The target is a bacterial ACT domain-containing protein: MPEEIRRVEYFYFWVEDKPGEAARLLGKLKDARVNLLSFNAFPGGGGQSQLTVVPEKPETFVATAKDAGVNPSGRRGCFLVQGDDHAGAAHDVLRRLAEAKVNCVASNGCSSAGGLFGMVIFVKPGDLPAASKALGVR

The starting binder is a nanobody, numbered sequentially along its chain: QVQLVESGGGLVQPGGSLRLSCVASGFTSSDDIFNWFRQAPGKEREFVAGVMVLFDSTYYADSVKGRFTVSRDDAKNTVYLQMNSLKPEDTGVYYCKRRGIFSSDALWGQGTQVTVSS

Computed backbone of the complex, before any changes:
């Protein structure tokens, strides 16, 4: 099965770097039925951690995040790759970016029990048009 | 070994501006986290501002939000702290700190003095 590639939006925001704080916020998103396609969390120093999230519905996420007392970043673009889990899927996507001379700033991939493959790819904002063309998305 | 060298400190009047530089020799990494700290005489070092290079994301202590801005010049391996609307309470030695996202080891610069007084 060919991979499906979509342009999606991510946001980041800062939370206190203490036990349970990310879980508390994610619980509020769950209660408001805000589905996340992906997220990560990294400590930044100064007692703060950055959460980076890819919501399924960006507008609903923004409203819910503000109601929960956080101030998310502006909208930023990235790519979501989904398809069958096979050895060549990640290579094919990264090869196309490399051929277009687009630097992948960060990426992470994950497989699931159903043999599905998911991958989020981050590029510099100025590279979004070139990356979109290389990956065949608008 | 990587070294951090701060510069740009000095004596400035209240309401004035300074731009601090932190030059990182011998490296560039997308997983770097840079923080600015400051220490007033007789006080503990306190967090001022930070940037996570991977996402070009910034964050600030409440006492400096709206007045200070962190920026980067990757070509020069330099992190800047633009300080506007300076107050006497901003006086202190400003330190640049660097670590990786997954590393507990931090590298500190030697500091640069900022003095805000009439």

The site lies mostly on the target's strands, with aromatic Tyr10, Tyr12, Trp14, Phe42 and Phe122, polar Gln50, and a glycine stretch from Gly44 to Gly46. It extends to Asn103 through Ala106 and to Lys124.

All structures and effects here are computed predictions, and none has been confirmed by experiment. Each mutant is compared with the incumbent, the best design so far. Swapped residues are the binder's, and the residues they touch are the target's.

## Positions 55, 58, 59 and 102

What happens with Phe55 to Pro, Thr58 to Val and Tyr59 to Thr in CDR2, plus Phe102 to Tyr in CDR3? Phe55 lies against Tyr10 and Phe122, Thr58 and Tyr59 meet Trp14, and Phe102 touches Phe42.

The mutant is a poorer predicted binder and has no reliable pose. Losing the CDR2 rings may hurt, but no single swap can be blamed.

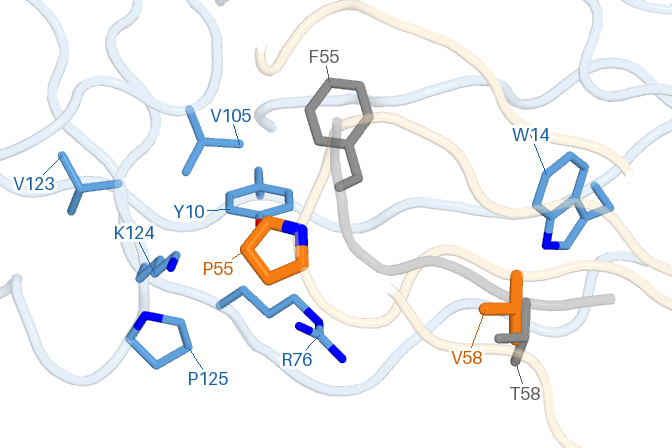
Phe55 to Pro and Thr58 to Val (old side chains gray, new orange), with target residues in blue, including Tyr10, Trp14 and Arg76. Each close-up shows one of several predicted models, with close polar atoms joined by dashes; a bond that most other predictions lack is treated as absent in the text.

## Position 52

How does Met52 to Ser fare? This CDR2 methionine rests against Trp14, Phe42 and Gln50.

It comes out behind in the prediction, with its placement uncertain. Serine is probably too short and polar to cover this aromatic surface.

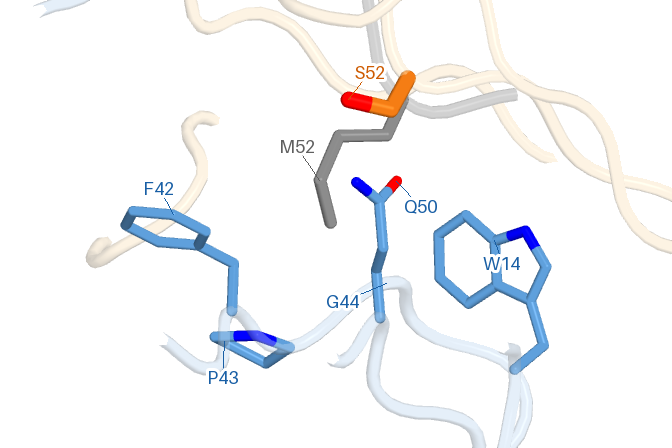
Met52 to Ser, with the target's Trp14, Phe42 and Gln50.

## Position 54

What about Leu54 to Gly, removing a CDR2 side chain that contacts Val105 and Ala106?

The predicted effect is positive, and this becomes the incumbent. Gly54 only grazes the target, while the binder's Phe55 trades Thr52 for Val105. Glycine may give the loop room to seat that ring better.

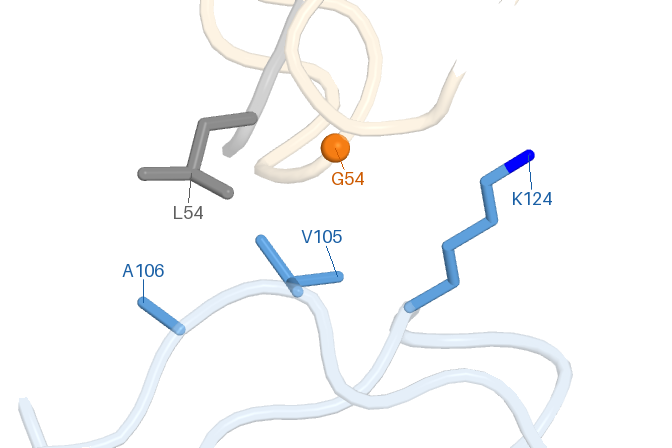
Leu54 to Gly, with the target's Val105, Ala106 and Lys124.

## Positions 33 and 55

What follows from Ile33 to Leu and Phe55 to Leu? Ile33 in CDR1 sits on Gly44, and Phe55 nestles among Tyr10, Phe42, Val105 and Phe122.

The mutant scores far below the incumbent and yields no trustworthy pose. Leucine may be a poor substitute for a flat ring among aromatics, though the swaps are not separated here.

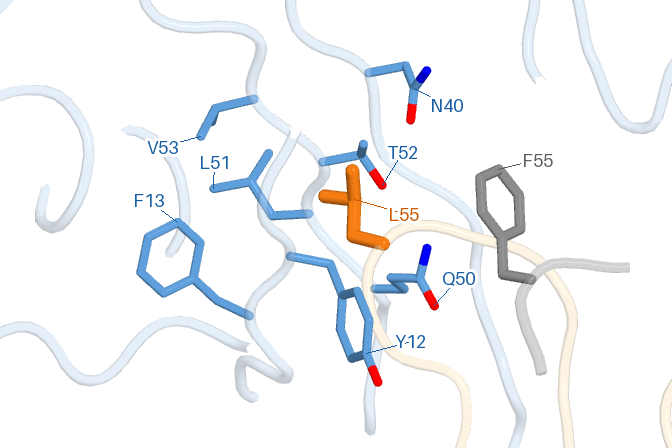
Phe55 to Leu, laid onto the earlier pose, with the target's Tyr12, Gln50 and Thr52.

## Positions 30 and 53

What do Ser30 to Asp in CDR1 and Val53 to Glu in CDR2 do? Both old residues brush Lys124, and Ser30 also skims Cys104 and Val105.

The pair is predicted to bind much more weakly. Acids might seem to suit a nearby lysine, and no dependable pose explains the result.

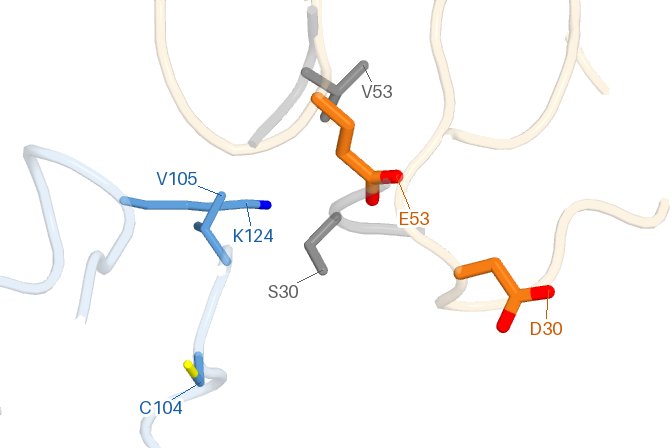
Ser30 to Asp and Val53 to Glu, laid onto the earlier pose, with the target's Cys104, Val105 and Lys124.

## Positions 56 and 59

How do Asp56 to Glu and Tyr59 to His compare? Asp56 lightly touches Tyr12 and Arg76, while Tyr59 contacts Trp14 and Gln48 and hydrogen-bonds to the Gly44 backbone.

This is a better predicted binder, so both swaps stay. His59 preserves the tyrosine's contacts, and Glu56 reaches Pro125 and makes a backbone hydrogen bond with Arg76. Those additions may explain the gain, but neither swap is tested alone.

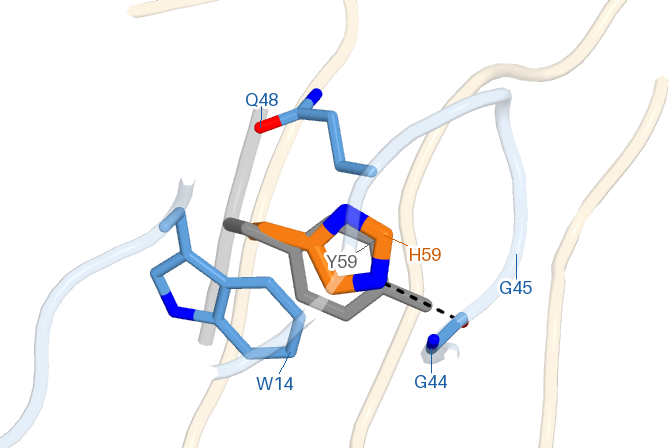
Tyr59 to His, with the target's Trp14, Gly44 and Gln48.

## Positions 33 and 101

What comes of Ile33 to Ala and Ile101 to Val? Ile33 covers Gly44, and Ile101 in CDR3 leans on Phe42.

The mutant comes out far behind in the prediction, without a settled pose. Trimming both side chains plausibly leaves gaps over this nonpolar surface.

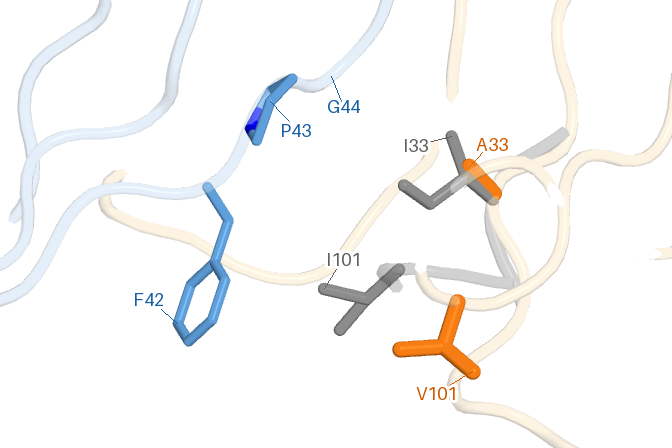
Ile101 to Val and Ile33 to Ala, laid onto the earlier pose, with the target's Phe42, Pro43 and Gly44.

## Positions 30, 31, 34 and 100

What about Ser30 to Asp, Asp31 to Arg and Phe34 to Tyr in CDR1, with Gly100 to Arg in CDR3? Ser30 grazes Cys104 and Val105, and the others have no lasting contact.

The mutant is predicted to bind more tightly, and all four swaps carry forward. Asp30 hydrogen-bonds to Asn103 and forms a salt bridge with Lys124, though it nears the like-charged Asp127. Arg31 hydrogen-bonds to the Cys104 backbone and lies against Val105. Tyr34 and Arg100 make no steady contact. The wider CDR1 footprint may account for the gain, and Asp30's presence here casts suspicion on Glu53 in the earlier acidic pair.

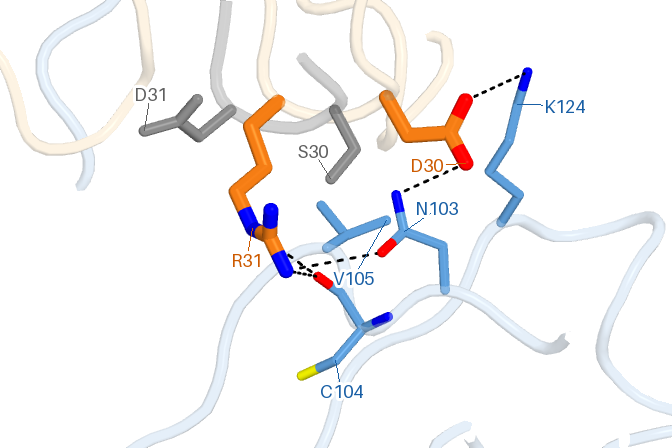
Ser30 to Asp and Asp31 to Arg, with the target's Asn103, Cys104, Val105 and Lys124.

## Positions 31 and 55

Where do Arg31 to Tyr and Phe55 to Gln lead? Arg31 engages Cys104 and Val105, and Phe55 occupies the aromatic patch around Tyr10.

The predicted effect is strongly negative. Tyr31 only skims Val105, and Gln55 hydrogen-bonds to Gln50 but gives up the ring's packing. Either loss could contribute.

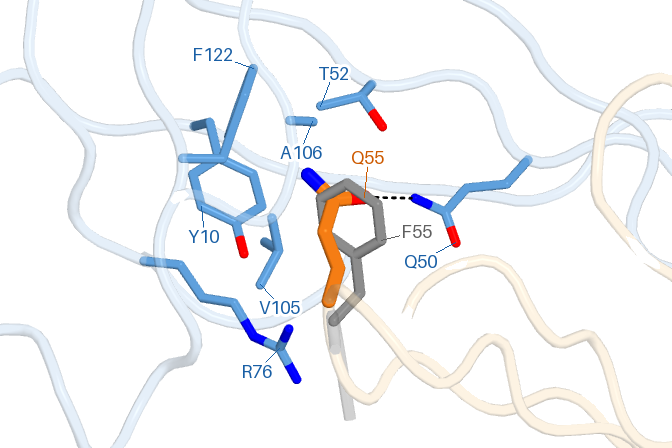
Phe55 to Gln, with the target's Tyr10, Gln50 and Phe122.

## Positions 31, 55, 57 and 99

What if Arg31 to Asn, Phe55 to Ile, Ser57 to Tyr and Arg99 to Lys come together? Arg31 bonds to Cys104, and Phe55 lies among the aromatics. Ser57 in CDR2 hydrogen-bonds to Gln50, and Arg99 in CDR3 to the Pro43 backbone.

The result is a much poorer predicted binder, with no credible pose. Packing and hydrogen bonds are put at risk together, so the cause is unresolved.

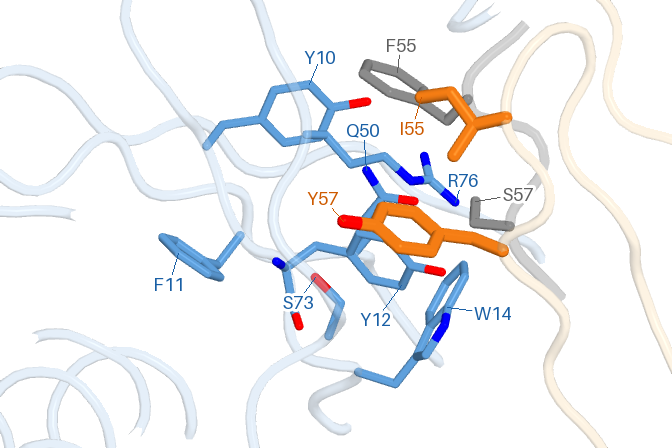
Phe55 to Ile and Ser57 to Tyr, laid onto the earlier pose, with the target's Tyr10, Tyr12 and Gln50.

## Positions 33 and 102

How do Ile33 to Leu and Phe102 to Tyr fare as a pair? Ile33 touches Gly44, and Phe102 meets Phe42 and Ala106.

The prediction is about level, and the incumbent stays. Leu33 keeps Gly44, while Tyr102 keeps Phe42 but loses Ala106. Both swaps seem tolerated, which points to the leucine at position 55 as the cause of the earlier drop with Leu33.

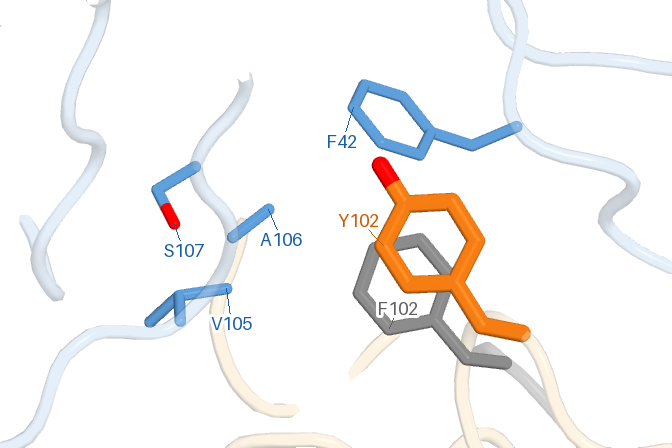
Phe102 to Tyr, with the target's Phe42, Val105 and Ala106.

## Position 58

What does Thr58 to Ser do, at a residue whose backbone hydrogen-bonds to Trp14?

It scores about even with the incumbent and is not kept. The bond survives, presumably because it does not involve the side chain.

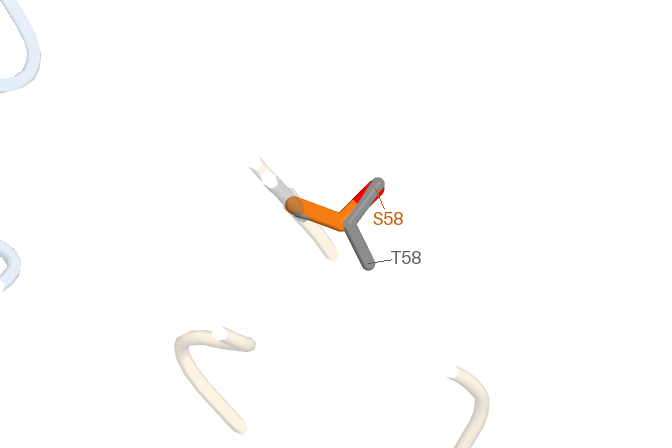
Thr58 to Ser, with no target residue near enough to draw.

## Position 33

And Ile33 to Val, over Gly44?

Predicted binding is essentially unchanged, so isoleucine stays. Valine still covers Gly44, suggesting that any mid-sized branched hydrophobic residue serves here.

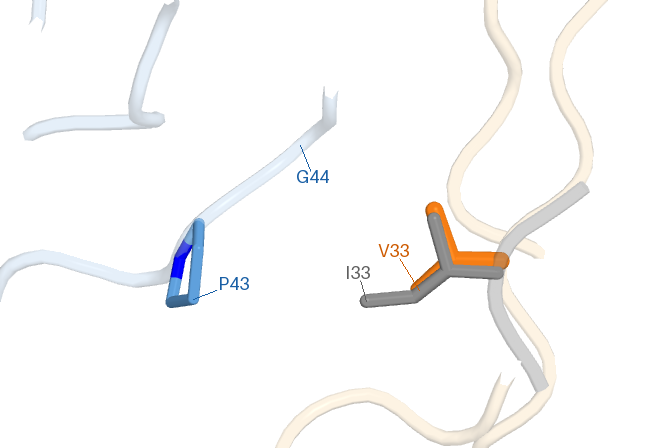
Ile33 to Val, with the target's Pro43 and Gly44.

## Position 55

What does Phe55 to Asn do alone? The ring contacts Tyr10, Phe42, Gln50, Val105 and Phe122.

This mutant scores far below the incumbent. Asn55 hydrogen-bonds to Gln50 and keeps the backbone bond with Arg76, but the packing disappears, as does the salt bridge from the binder's Asp30. A small amide apparently cannot replace a ring in this hydrophobic patch.

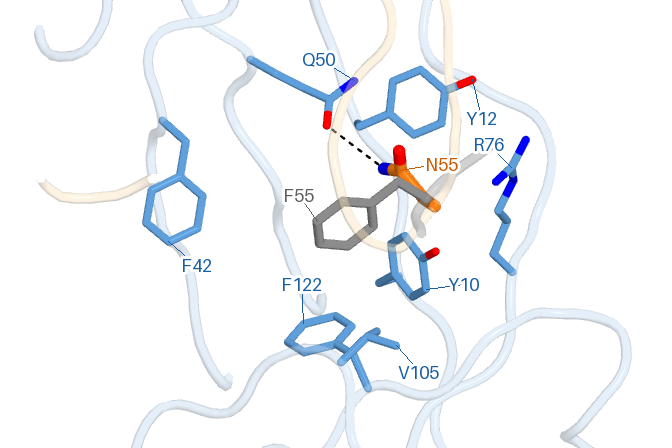
Phe55 to Asn, with the target's Tyr10, Phe42, Gln50 and Phe122.

## Positions 30 and 99

What results from Asp30 to Trp and Arg99 to Ile? Asp30 pairs with Asn103 and Lys124, and Arg99 bonds to the Pro43 backbone.

The mutant is predicted to bind more weakly. Trp30 settles on Asn103 and Val105, the binder's Arg31 loses its contacts, and Ile99 merely grazes Gly45. The tryptophan may crowd out Arg31, and isoleucine's side chain cannot donate a hydrogen bond.

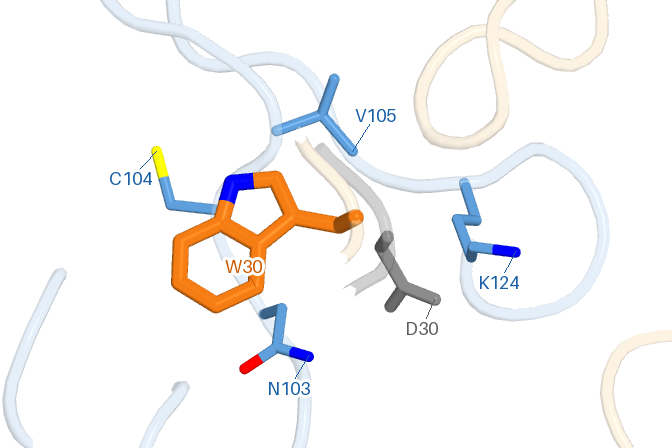
Asp30 to Trp, with the target's Asn103, Val105 and Lys124.

## Position 30

What of Asp30 to Ser, restoring the original residue beside Asn103, Lys124 and Asp127?

The predicted effect is neutral, and Asp30 stays. Ser30 touches Lys124 without the salt bridge or the Asn103 bond, but it also avoids repulsion from Asp127, so these may cancel. The earlier four-swap gain probably owes more to Arg31, although that swap is never isolated.

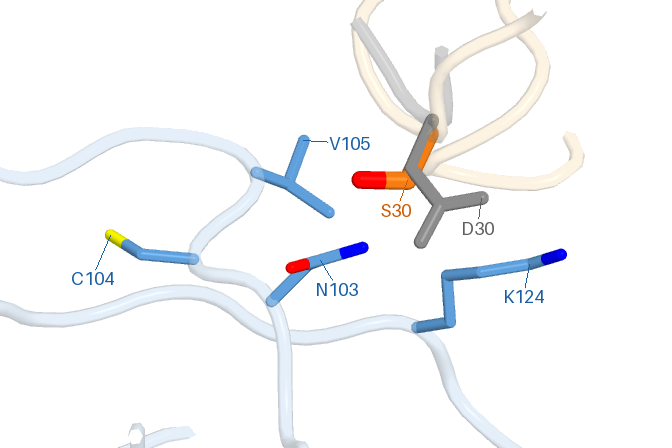
Asp30 to Ser, with the target's Asn103 and Lys124.

## Positions 58 and 59

How do Thr58 to Met and His59 to Met perform? Thr58 bonds to Trp14, and His59 contacts Trp14 and Gln48 and hydrogen-bonds to the Gly44 and Gly45 backbone.

They come out behind in the prediction. Met58 retains its backbone bond, while Met59 still touches Trp14 and Gly44 but loses Gln48 and the hydrogen bonds. The missing polar ring is the likelier cause.

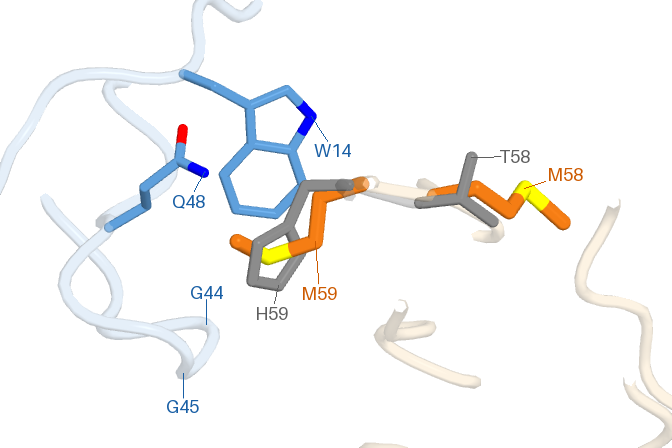
His59 to Met and Thr58 to Met, with the target's Trp14, Gly44, Gly45 and Gln48.

## Position 54 again

What happens with Gly54 to Ser, where the glycine skims Val105 and Val123 through Pro125?

The predicted effect is negative. Ser54 rests on Val105, and the binder's Phe55 shifts from Val105 to Ala106. Like leucine, even this small side chain seems to keep the ring from its preferred seat.

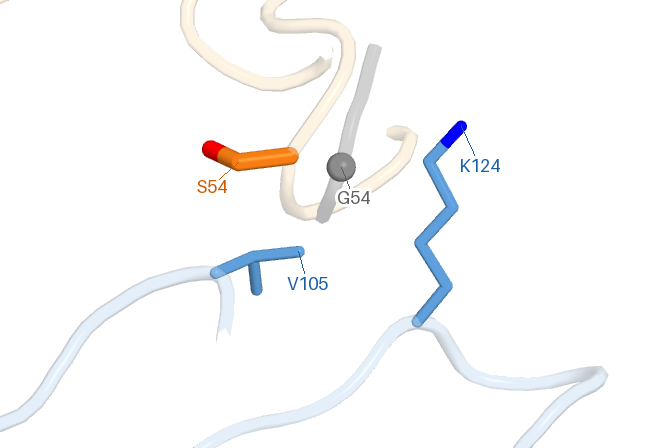
Gly54 to Ser, with the target's Val105 and Lys124.

## What the target wants

The best design overall is a far better predicted binder than the start, with a confidently modelled interface: QVQLVESGGGLVQPGGSLRLSCVASGFTSDRDIYNWFRQAPGKEREFVAGVMVGFESTHYADSVKGRFTVSRDDAKNTVYLQMNSLKPEDTGVYYCKRRRIFSSDALWGQGTQVTVSS

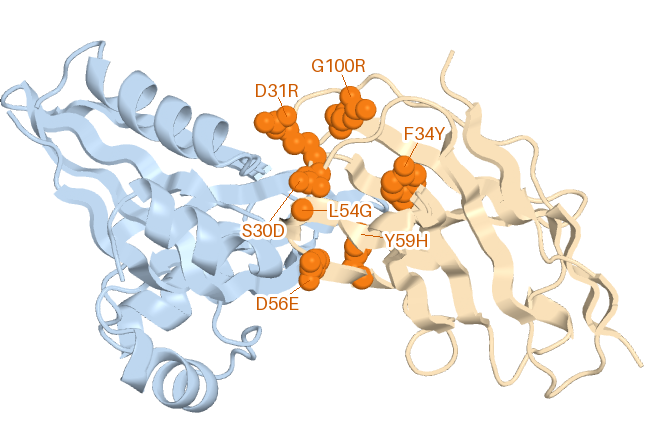
The final complex, target pale blue and binder pale orange, with side chains that differ from the start as orange spheres.

This design carries Asp30, Arg31, Tyr34, Gly54, Glu56, His59 and Arg100. The predictions favor an interface built on the binder's CDR2: Phe55 in the target's aromatic patch, glycine just before it, and a long nonpolar Met52 against the target's Trp14. With less certainty, since these swaps come in groups, they favor Glu56, a hydrogen-bonding ring at position 59, and arginines at 31 and 99 reaching the target's backbone.

The binder has some latitude elsewhere: Asp or Ser at 30, Ile, Leu or Val at 33, Thr or Ser at 58, and Phe or Tyr at 102. The predictions argue against replacing Phe55, adding a side chain at 54, putting serine at 52, shrinking 33 and 101 together, and probably placing an acid at 53.